Side-chain substitutions in a nanobody designed against a DUF4062 protein

The target, a DUF4062 domain-containing protein from Bacteroidota (possibly one domain of it), had the sequence: MPAEAPIKIMLSSTVYGNQHNIESLYAILTGYGYKVLCSHKGTIYNIPGKSPEESCLAAVEECDFFLGIIFPYYGSGITHKEFERAVALNKPRGFLAHAHIPFLRTLLKQFMYDGNGDRTSFKLDKKTTVLDSLNVIDMYNLAVGDGKPLDKRIWAQEFTKYEVDGADFVRTQFEDVERFSNDLKALKNGK

The starting binder, a nanobody of 120 residues, had the sequence: DVQLVESGGGLVQPGGSLRLSCAASGDISRIPIVGWYRQAPGKQRELVATIQSNGRTDYADSVKGRFTISRDNAKNTVYLQMNSLRPEDTAVYYCNARQTLWLPPEKGYWGQGTLVTVSS

Predicted starting complex, target first:
């Protein structure tokens, strides 16, 4: 007997300059049989009386797995709020990040944060073509659980060209639907 | 299935060094995360260090600066170099391999462990 309902994956990412990659990821995951909740593909149900942001946050609550893709573009901050919600709910979750982000995090950490982990007044004097906002680094830190005990941290898989190495990693992680389903059941039942 | 075999444990004096090895039966370059854990008598197993397939490492605060995790894909082995050992490092050390982004260590593959004793 097949499983009753498909596993719901919330796909959370900024899209600017990467719309084609997000559409490809959506196609890969739906091709495996997952139900993909993705605002750019219109698969997040708009809740009457709620803002689009509230509907996206409700989708985070609904999903079985939260998949975040961190490009070096922060955007409006809505993606960051989705990450915050997924972490707060302790959703089963995984992340990919463009390799520039952990590199810049390492370079800038001692300037951006004090000994308590609080943001300093450090700012970039000029916008850069590499990164639109230092807040991408804050979003990355949240995703990986920076500052938490090592056993509570999550790795973010690095990619340099999403359409090549990022997409290949996604296939290796999600192509075995039965394994993924069993893993999610094991996570829900505890350790 | 991946089988893991730890070796290199033993008795060492405080301030000494040991190098642990974790030999894998499968291609370790395809395993996303390998970690070293330890369990002291009467305590819960705790994470010591991890190394990812992309080379990223992380360490528990208690061992940072003293321990180094490394990976040799040609020898299919992960190492834990332990320097400046202290009596509180005494434990059975376990290697763990995780195949997927989301699974906790308990659901990964474990070796049988190697004993490290640090005492005069």
């Amino acid at each position: 007997m097949p499983a009753e309902a498909p596993i719901k994956i919330m796909l959370s990412s900024t899209v600017y300059g990467n719309q084609h990659n997000i559409e490809s990821l959506y196609a890969i995951l739906t091709g495996y049989g997952y139900k993909v909740l993705c605002s750019h593909k219109g698969t997040i149900y708009n809740i009457p009386g709620k803002s689009p942001e509230e509907s996206c946050l409700a989708a985070v609550e609904e999903c079985d797995f939260f998949l975040g893709i961190i490009f070096p573009y922060y955007g409006s901050g809505i993606t960051h709020k989705e990450f915050e919600r997924a972490v707060a709910l302790n959703k089963p979750r995984g992340f990919l990040a463009h390799a520039h982000i952990p590199f810049l995090r390492t370079l800038l950490k001692q300037f951006m944060y004090d000994g308590n982990g609080d943001r300093t007044s450090f700012k970039l004097d000029k916008k850069t073509t590499v990164l639109d906002s230092l807040n991408v680094i804050d979003m990355y830190n949240l995703a990986v659980g920076d500052g938490k005990p090592l056993d509570k941290r999550i790795w973010a898989q690095e990619f340099t060209k999403y359409e090549v190495d990022g997409a290949d990693f996604v296939r290796t992680q999600f192509e075995d639907v039965e394994r993924f389903s069993n893993d999610l059941k094991a996570l829900k039942n505890g350790k | 299935d991946v089988q893991l075999v730890e070796s290199g444990g033993g008795l060492v004096q405080p301030g000494g060094s040991l190098r642990l090895s974790c030999a894998a039966s499968g291609d370790i370059s395809r395993i996303p995360i390998v970690g070293w854990y330890r369990q002291a008598p009467g305590k819960q197993r705790e994470l010591v260090a991890t190394i990812q397939s992309n080379g990223r490492t992380d360490y528990a605060d208690s061992v940072k600066g003293r321990f180094t995790i490394s990976r040799d894909n040609a020898k299919n082995t992960v190492y834990l170099q332990m320097n400046s050992l202290r009596p509180e490092d005494t434990a059975v050390y376990y290697c763990n391999a995780r195949q997927t982004l989301w699974l906790p260590p308990e659901k990964g593959y474990w070796g049988q462990g190697t004993l490290v004793t640090v005492s005069s």

The site spanned helices, strands and a loop bearing the target's Trp155, which was contacted at the outset by the binder's Pro32 and Ile33 (CDR1), Gln52 (CDR2) and Leu101 (CDR3). To one side, binder Arg56 formed a salt bridge with target Glu158. To the other, binder Trp102 lay in a largely hydrophobic patch that included the target's Phe65, Phe174 and Phe180, with Asp183 alongside. Residues are numbered sequentially along each chain, not by an antibody scheme. All structures and outcomes below were computed, and none was measured in a laboratory.

Step 1. With Ile33 to Leu in CDR1 and Lys107 to Leu in CDR3, predicted binding improved. Position 33 rested on target Trp155 before and after. Lys107 had only grazed the target's Ala186 and Lys191, whereas leucine packed against its Asp183. The binder's Thr50 and Asp58 also engaged Trp155, although its Trp102 lost a hydrogen bond to Asp183. Neither substitution could be credited alone, and both entered the running best.

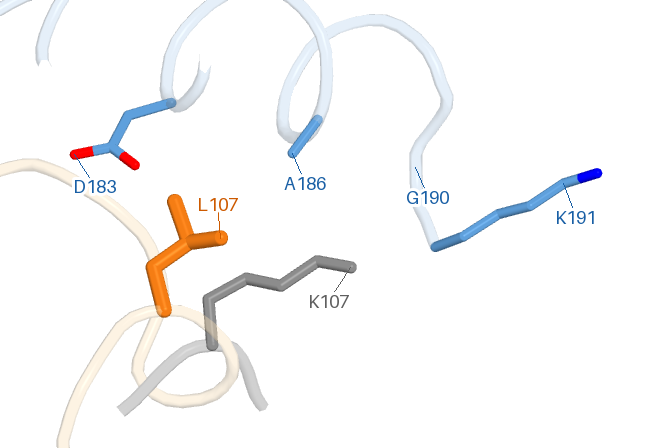
Lys107 to Leu beside the target's Asp183, Ala186 and Lys191, with the old side chain gray, the new one orange and target residues blue. These views use one predicted model apiece and draw its polar contacts as dashes; the text goes by what most predictions agree on, which may be fewer bonds.

Step 2. Thr100 to Glu and Leu101 to Tyr, both in CDR3, greatly weakened predicted binding. Glutamate turned a marginal contact into a salt bridge with target Arg179, but lay near the like-charged Asp183. Tyrosine kept the packing on the target's Trp155 and Phe169, while exchanging a backbone hydrogen bond with Gln173 for a bond to the Phe95 backbone. Repulsion or crowding may have been responsible, and the pair was discarded.

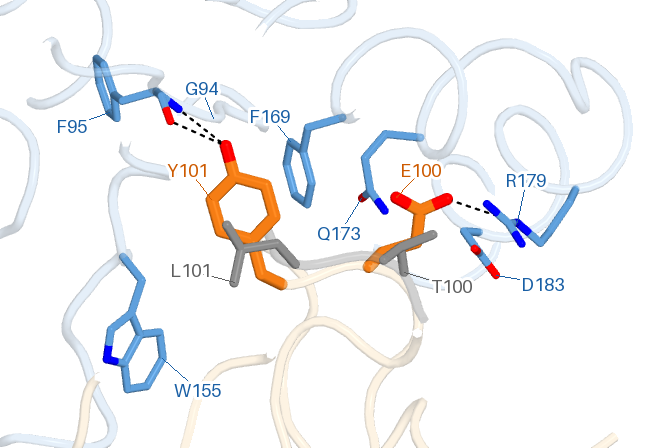
Thr100 to Glu and Leu101 to Tyr among the target's Phe95, Trp155, Phe169, Gln173, Arg179 and Asp183.

Step 3. The computed verdict on Gln52 to Thr, in CDR2, was beneficial. Both residues packed on target Trp155, and the binder's nearby Asn54 now reached target Glu158, although its Leu47 and Trp102 gave up contacts. The shorter, branched threonine plausibly let CDR2 settle more closely while still touching the indole ring. It was carried forward.

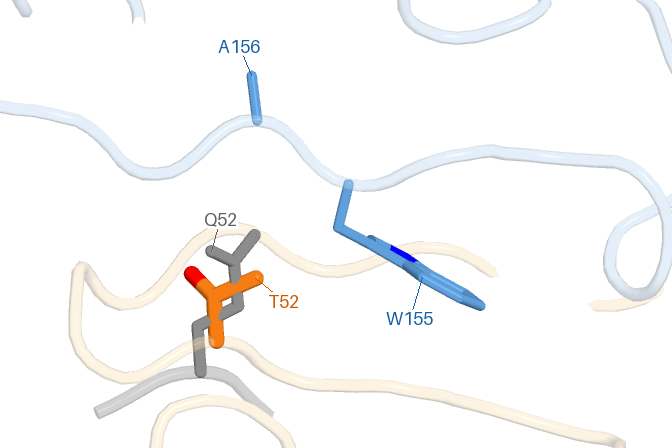
Gln52 to Thr beside the target's Trp155 and Ala156.

Step 4. Leu101 to Lys with Trp102 to Ile amounted to a severe predicted setback. These CDR3 residues had together covered the target's Phe65, Trp155, Phe169 and Phe174, but the variant could not be placed on the target with confidence. Adding a charge and removing a large ring probably both suited this nonpolar surface poorly, though their effects were not separated. Neither was kept.

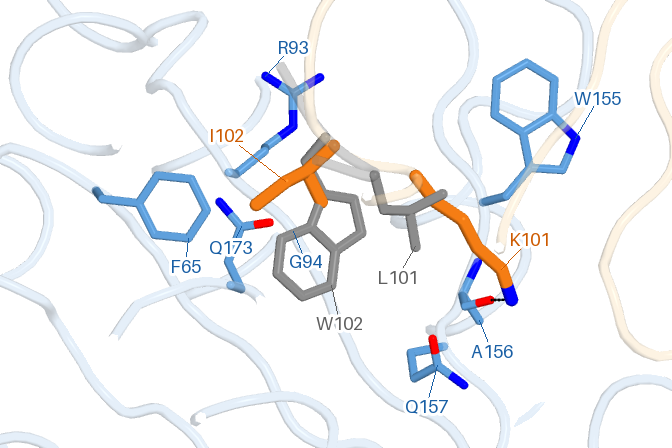
Leu101 to Lys and Trp102 to Ile near the target's Phe65, Arg93, Trp155 and Gln173.

Step 5. Thr50 to Met and Ser53 to Thr, in CDR2, lowered predicted binding relative to the running best. Methionine packed on the target's Leu150 and Trp155 but could not reproduce the hydrogen bond from Thr50 to Trp155. Position 53 remained at the fringe of target Gln157. The added packing may have been too little to repay the lost bond, and the pair was set aside.

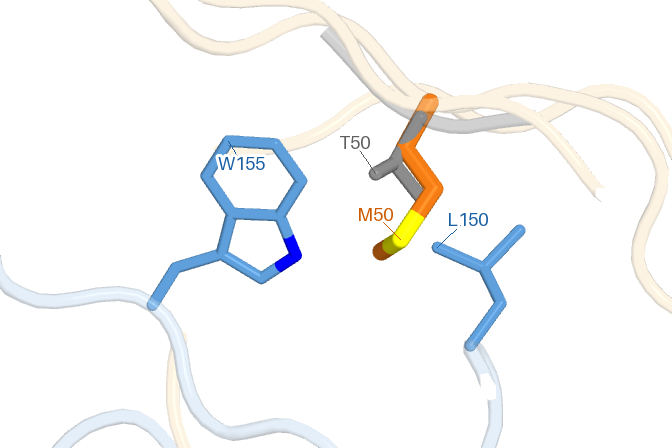
Thr50 to Met beside the target's Leu150 and Trp155.

Step 6. As for Thr100 to Asn, predicted binding was essentially unaffected. Both small, neutral side chains merely brushed the target's Gln173, Arg179 and Asp183, which suggested that this CDR3 position contributed little directly. Threonine was retained.

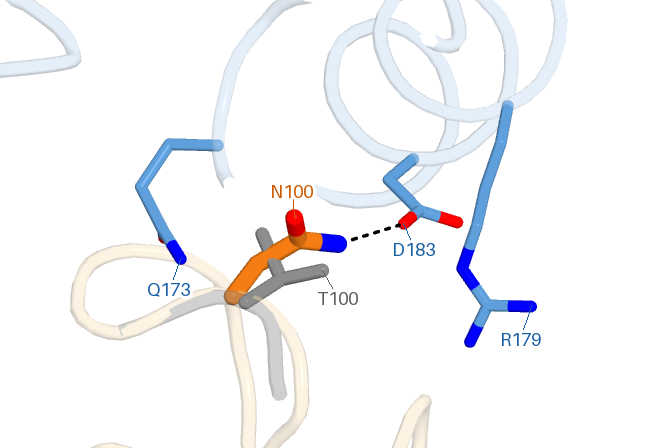
Thr100 to Asn near the target's Gln173, Arg179 and Asp183.

Step 7. Leu33 to Val with Arg56 to Ile weakened predicted binding sharply. Valine still met target Trp155. Isoleucine, however, lost the arginine's salt bridge with target Glu158 and its packing on target Pro102, and the hydrogen bond from binder Thr50 also disappeared. The missing charge pair seemed the likelier cause, and both substitutions were dropped.

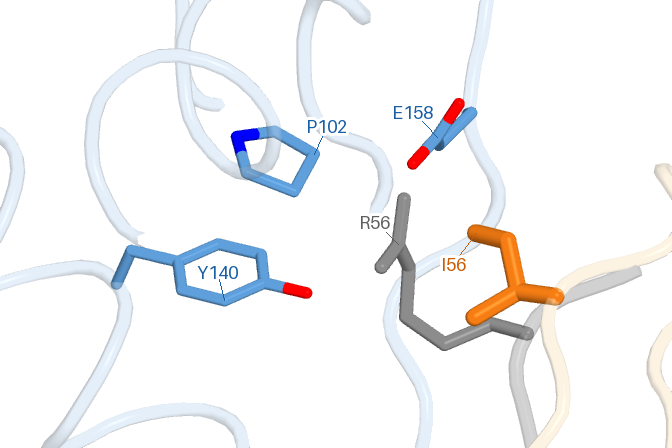
Arg56 to Ile near the target's Pro102, Tyr140 and Glu158.

Step 8. Pro104 to Tyr, in CDR3, was computed to be detrimental. Either residue packed on target Leu187, but contacts shifted elsewhere: the binder's Pro32 and Leu101 gained some, while its Thr50 came away from target Trp155. Proline restricts the backbone and may have held the loop in a favorable shape. It remained in the running best.

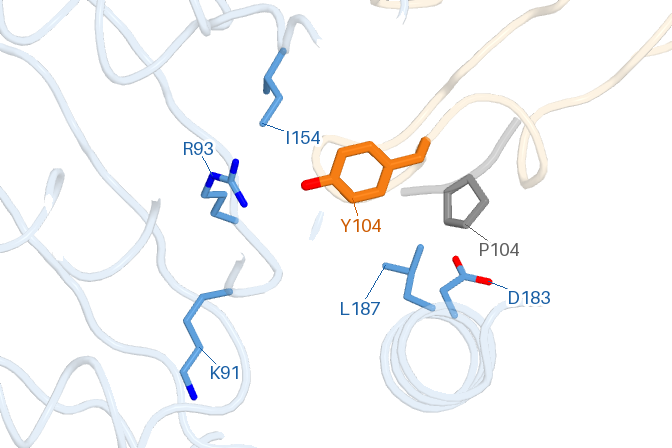
Pro104 to Tyr near the target's Arg93, Ile154, Asp183 and Leu187.

Step 9. Thr50 to Trp in CDR2 with Leu103 to Asn in CDR3 represented a predicted improvement. Tryptophan gave up the threonine's contacts with target Trp155 and spread across Leu150, Arg153 and Ile154 instead. Asparagine made no lasting contact where leucine had packed on the target's Phe180 and Asp183. The broad indole ring offered the more obvious explanation, but it was not tested alone. Both substitutions joined the running best.

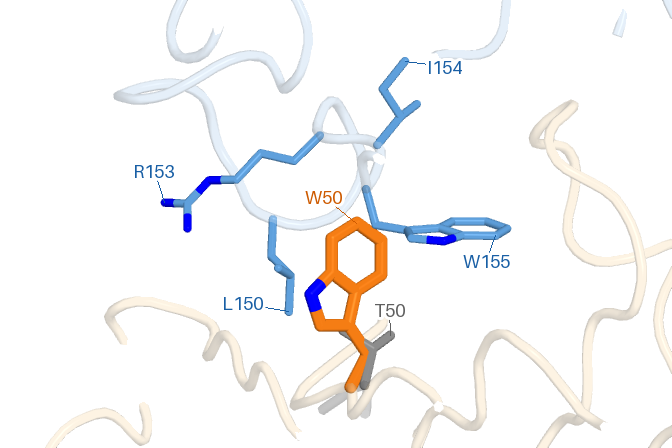
Thr50 to Trp beside the target's Leu150, Arg153, Ile154 and Trp155.

Step 10. Leu101 to Tyr and Asn103 to Lys took predicted binding far below the running best. Tyrosine preserved most of the leucine's contacts and added a hydrogen bond to the backbone of target Trp155. Lysine formed a salt bridge with target Asp183, from which binder Leu107 withdrew. These contacts did not account for so large a decline, although tyrosine at 101 had also featured in step 2. The pair was rejected.

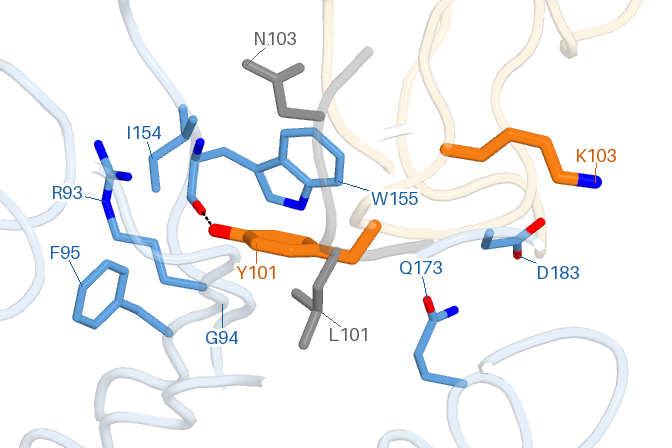
Leu101 to Tyr and Asn103 to Lys among the target's Gly94, Trp155, Gln173 and Asp183.

Step 11. In the case of Asn54 to Arg with Arg56 to Asn, predicted binding suffered heavily. Arg54 kept the hydrogen bond to the backbone of target Glu158 and paired with target Asp165. Asn56 lay on target Trp155, leaving the Glu158 salt bridge broken, and the binder's Pro32 and Leu33 lost their hold on Trp155. An arginine elsewhere in CDR2 apparently could not stand in for Arg56, and neither change was adopted.

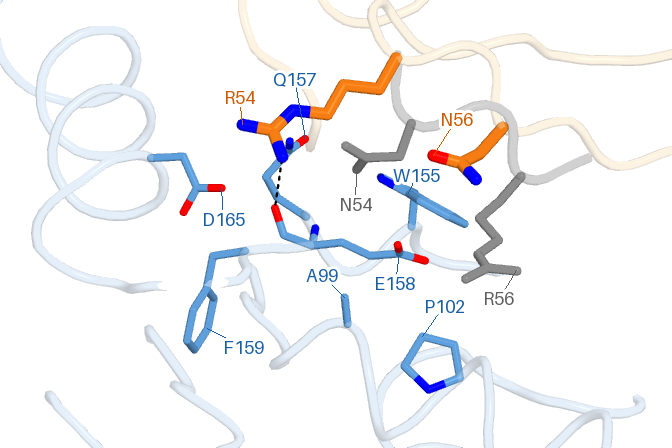
Asn54 to Arg and Arg56 to Asn near the target's Pro102, Trp155, Glu158 and Asp165.

Step 12. Leu33 to Tyr and Tyr59 to Trp had no appreciable effect on predicted binding. Tyrosine packed on target Trp155 as leucine had, and position 59 of CDR2 stayed peripheral to the target's Leu150 and Arg153. Binder Trp50 lost contact with target Arg153 and Ile154 at no evident net cost, though binder Lys64 also moved away from the like-charged Arg153. The running best stood.

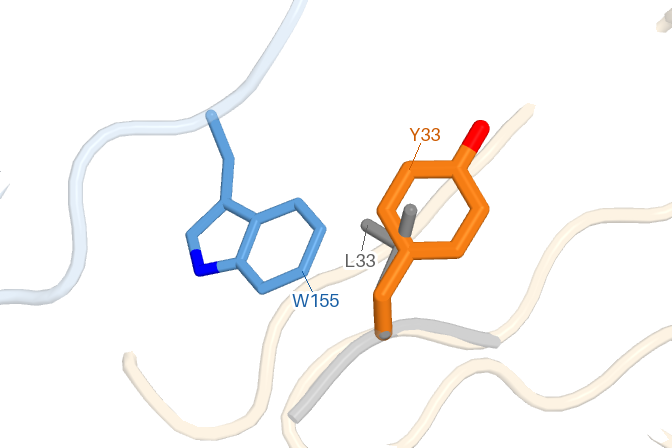
Leu33 to Tyr beside the target's Trp155.

Step 13. The computed verdict on Arg56 to Phe was strongly detrimental. Phenylalanine packed on the target's Pro102 and Glu158 just as arginine had, but could form no salt bridge. Because this substitution stood alone and preserved the packing, it gave the clearest evidence that the positive charge mattered, in agreement with steps 7 and 11. Arginine stayed.

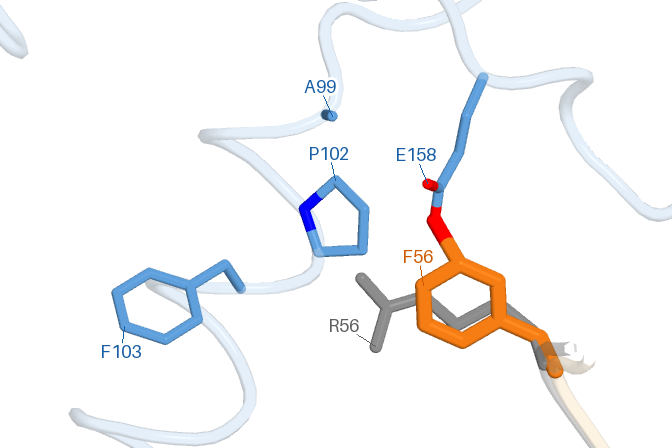
Arg56 to Phe near the target's Pro102, Phe103 and Glu158.

Step 14. Leu33 to Ile with Thr52 to Ser was a predicted setback. Isoleucine maintained contact with target Trp155, but serine, lacking the threonine's methyl group, scarcely reached it. Binder Trp50 again slipped from the target's Arg153 and Ile154. Serine may have been too small, although undoing the leucine from step 1 could also have contributed. Neither was retained.

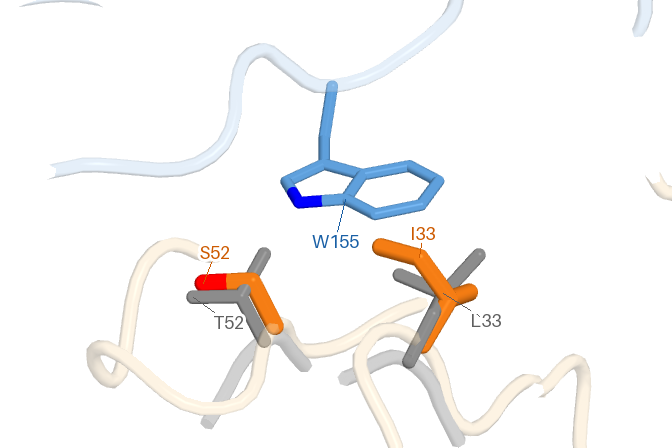
Leu33 to Ile and Thr52 to Ser around the target's Trp155.

Step 15. Asn54 to Lys and Asp58 to Gly, in CDR2, left predicted binding far beneath the running best. Lysine exchanged the asparagine's contacts with target Glu158 for a salt bridge with Asp165. Glycine removed the aspartate's salt bridge with target Arg153 and its packing on Leu150, and binder Trp50 lost part of its footing. The new charge pair apparently could not offset these losses, and the variant was discarded.

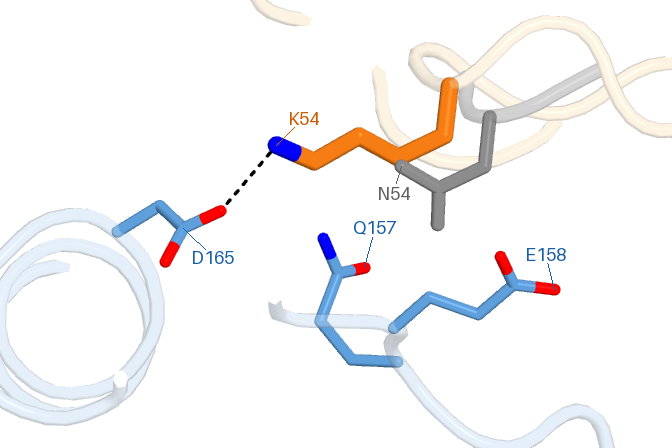
Asn54 to Lys near the target's Gln157, Glu158 and Asp165.

Step 16. With Trp50 to Tyr and Ser53 to Tyr, predicted binding suffered greatly. Tyr50 kept contact with target Leu150 but not with Arg153 or Ile154, while Tyr53 lost the serine's hydrogen bond to target Gln157. Since a similar loss at position 50 had been tolerated in step 12, the bulk at 53 may have shared the blame. Both were rejected.

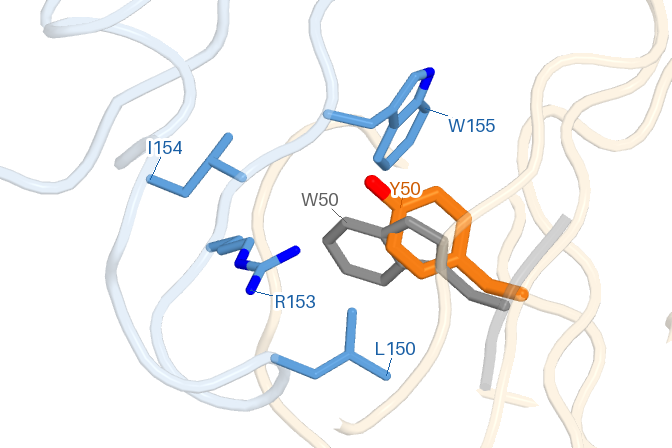
Trp50 to Tyr beside the target's Leu150, Arg153, Ile154 and Trp155.

The best design overall was that of step 9, which carried Leu33, Trp50, Thr52, Asn103 and Leu107. Its modelled interface was confident, and it was predicted to bind far better than the starting nanobody.

Its sequence was: DVQLVESGGGLVQPGGSLRLSCAASGDISRIPLVGWYRQAPGKQRELVAWITSNGRTDYADSVKGRFTISRDNAKNTVYLQMNSLRPEDTAVYYCNARQTLWNPPELGYWGQGTLVTVSS

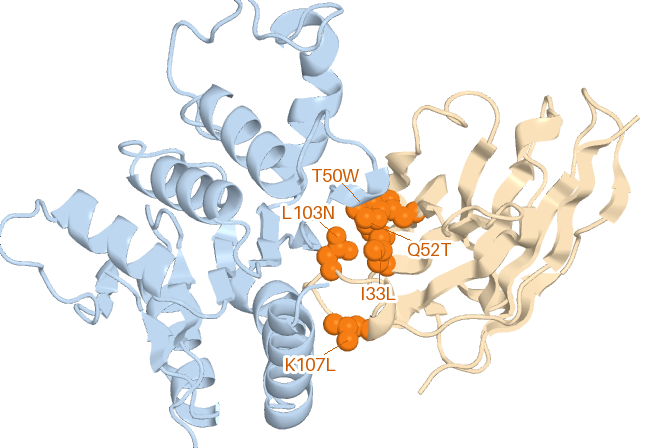
The whole final complex, with the target pale blue, the binder pale orange and side chains that differ from the start as orange spheres.

Taken together, the predictions favored a hydrophobic center flanked by particular polar contacts. The binder's Leu101 and Trp102 filled the target's aromatic patch, with Pro104 beside them, while Pro32, Leu33 and Thr52 gathered around target Trp155. In CDR2, the favored arrangement placed tryptophan at 50 against target Leu150, small polar residues at 53 and 54 against Gln157 and Glu158, and aspartate at 58 opposite Arg153, although these were changed only in pairs. The firmest preference was for arginine at 56, opposite target Glu158. Binder positions 33, 59 and 100 showed some tolerance.

The predictions argued against removing the charge at binder position 56, replacing Pro104 with tyrosine, or introducing tyrosine or lysine at 101. They also gave no support to trading established contacts for new salt bridges with the target's Asp165, Arg179 or Asp183, since every variant that formed one was predicted to bind far worse.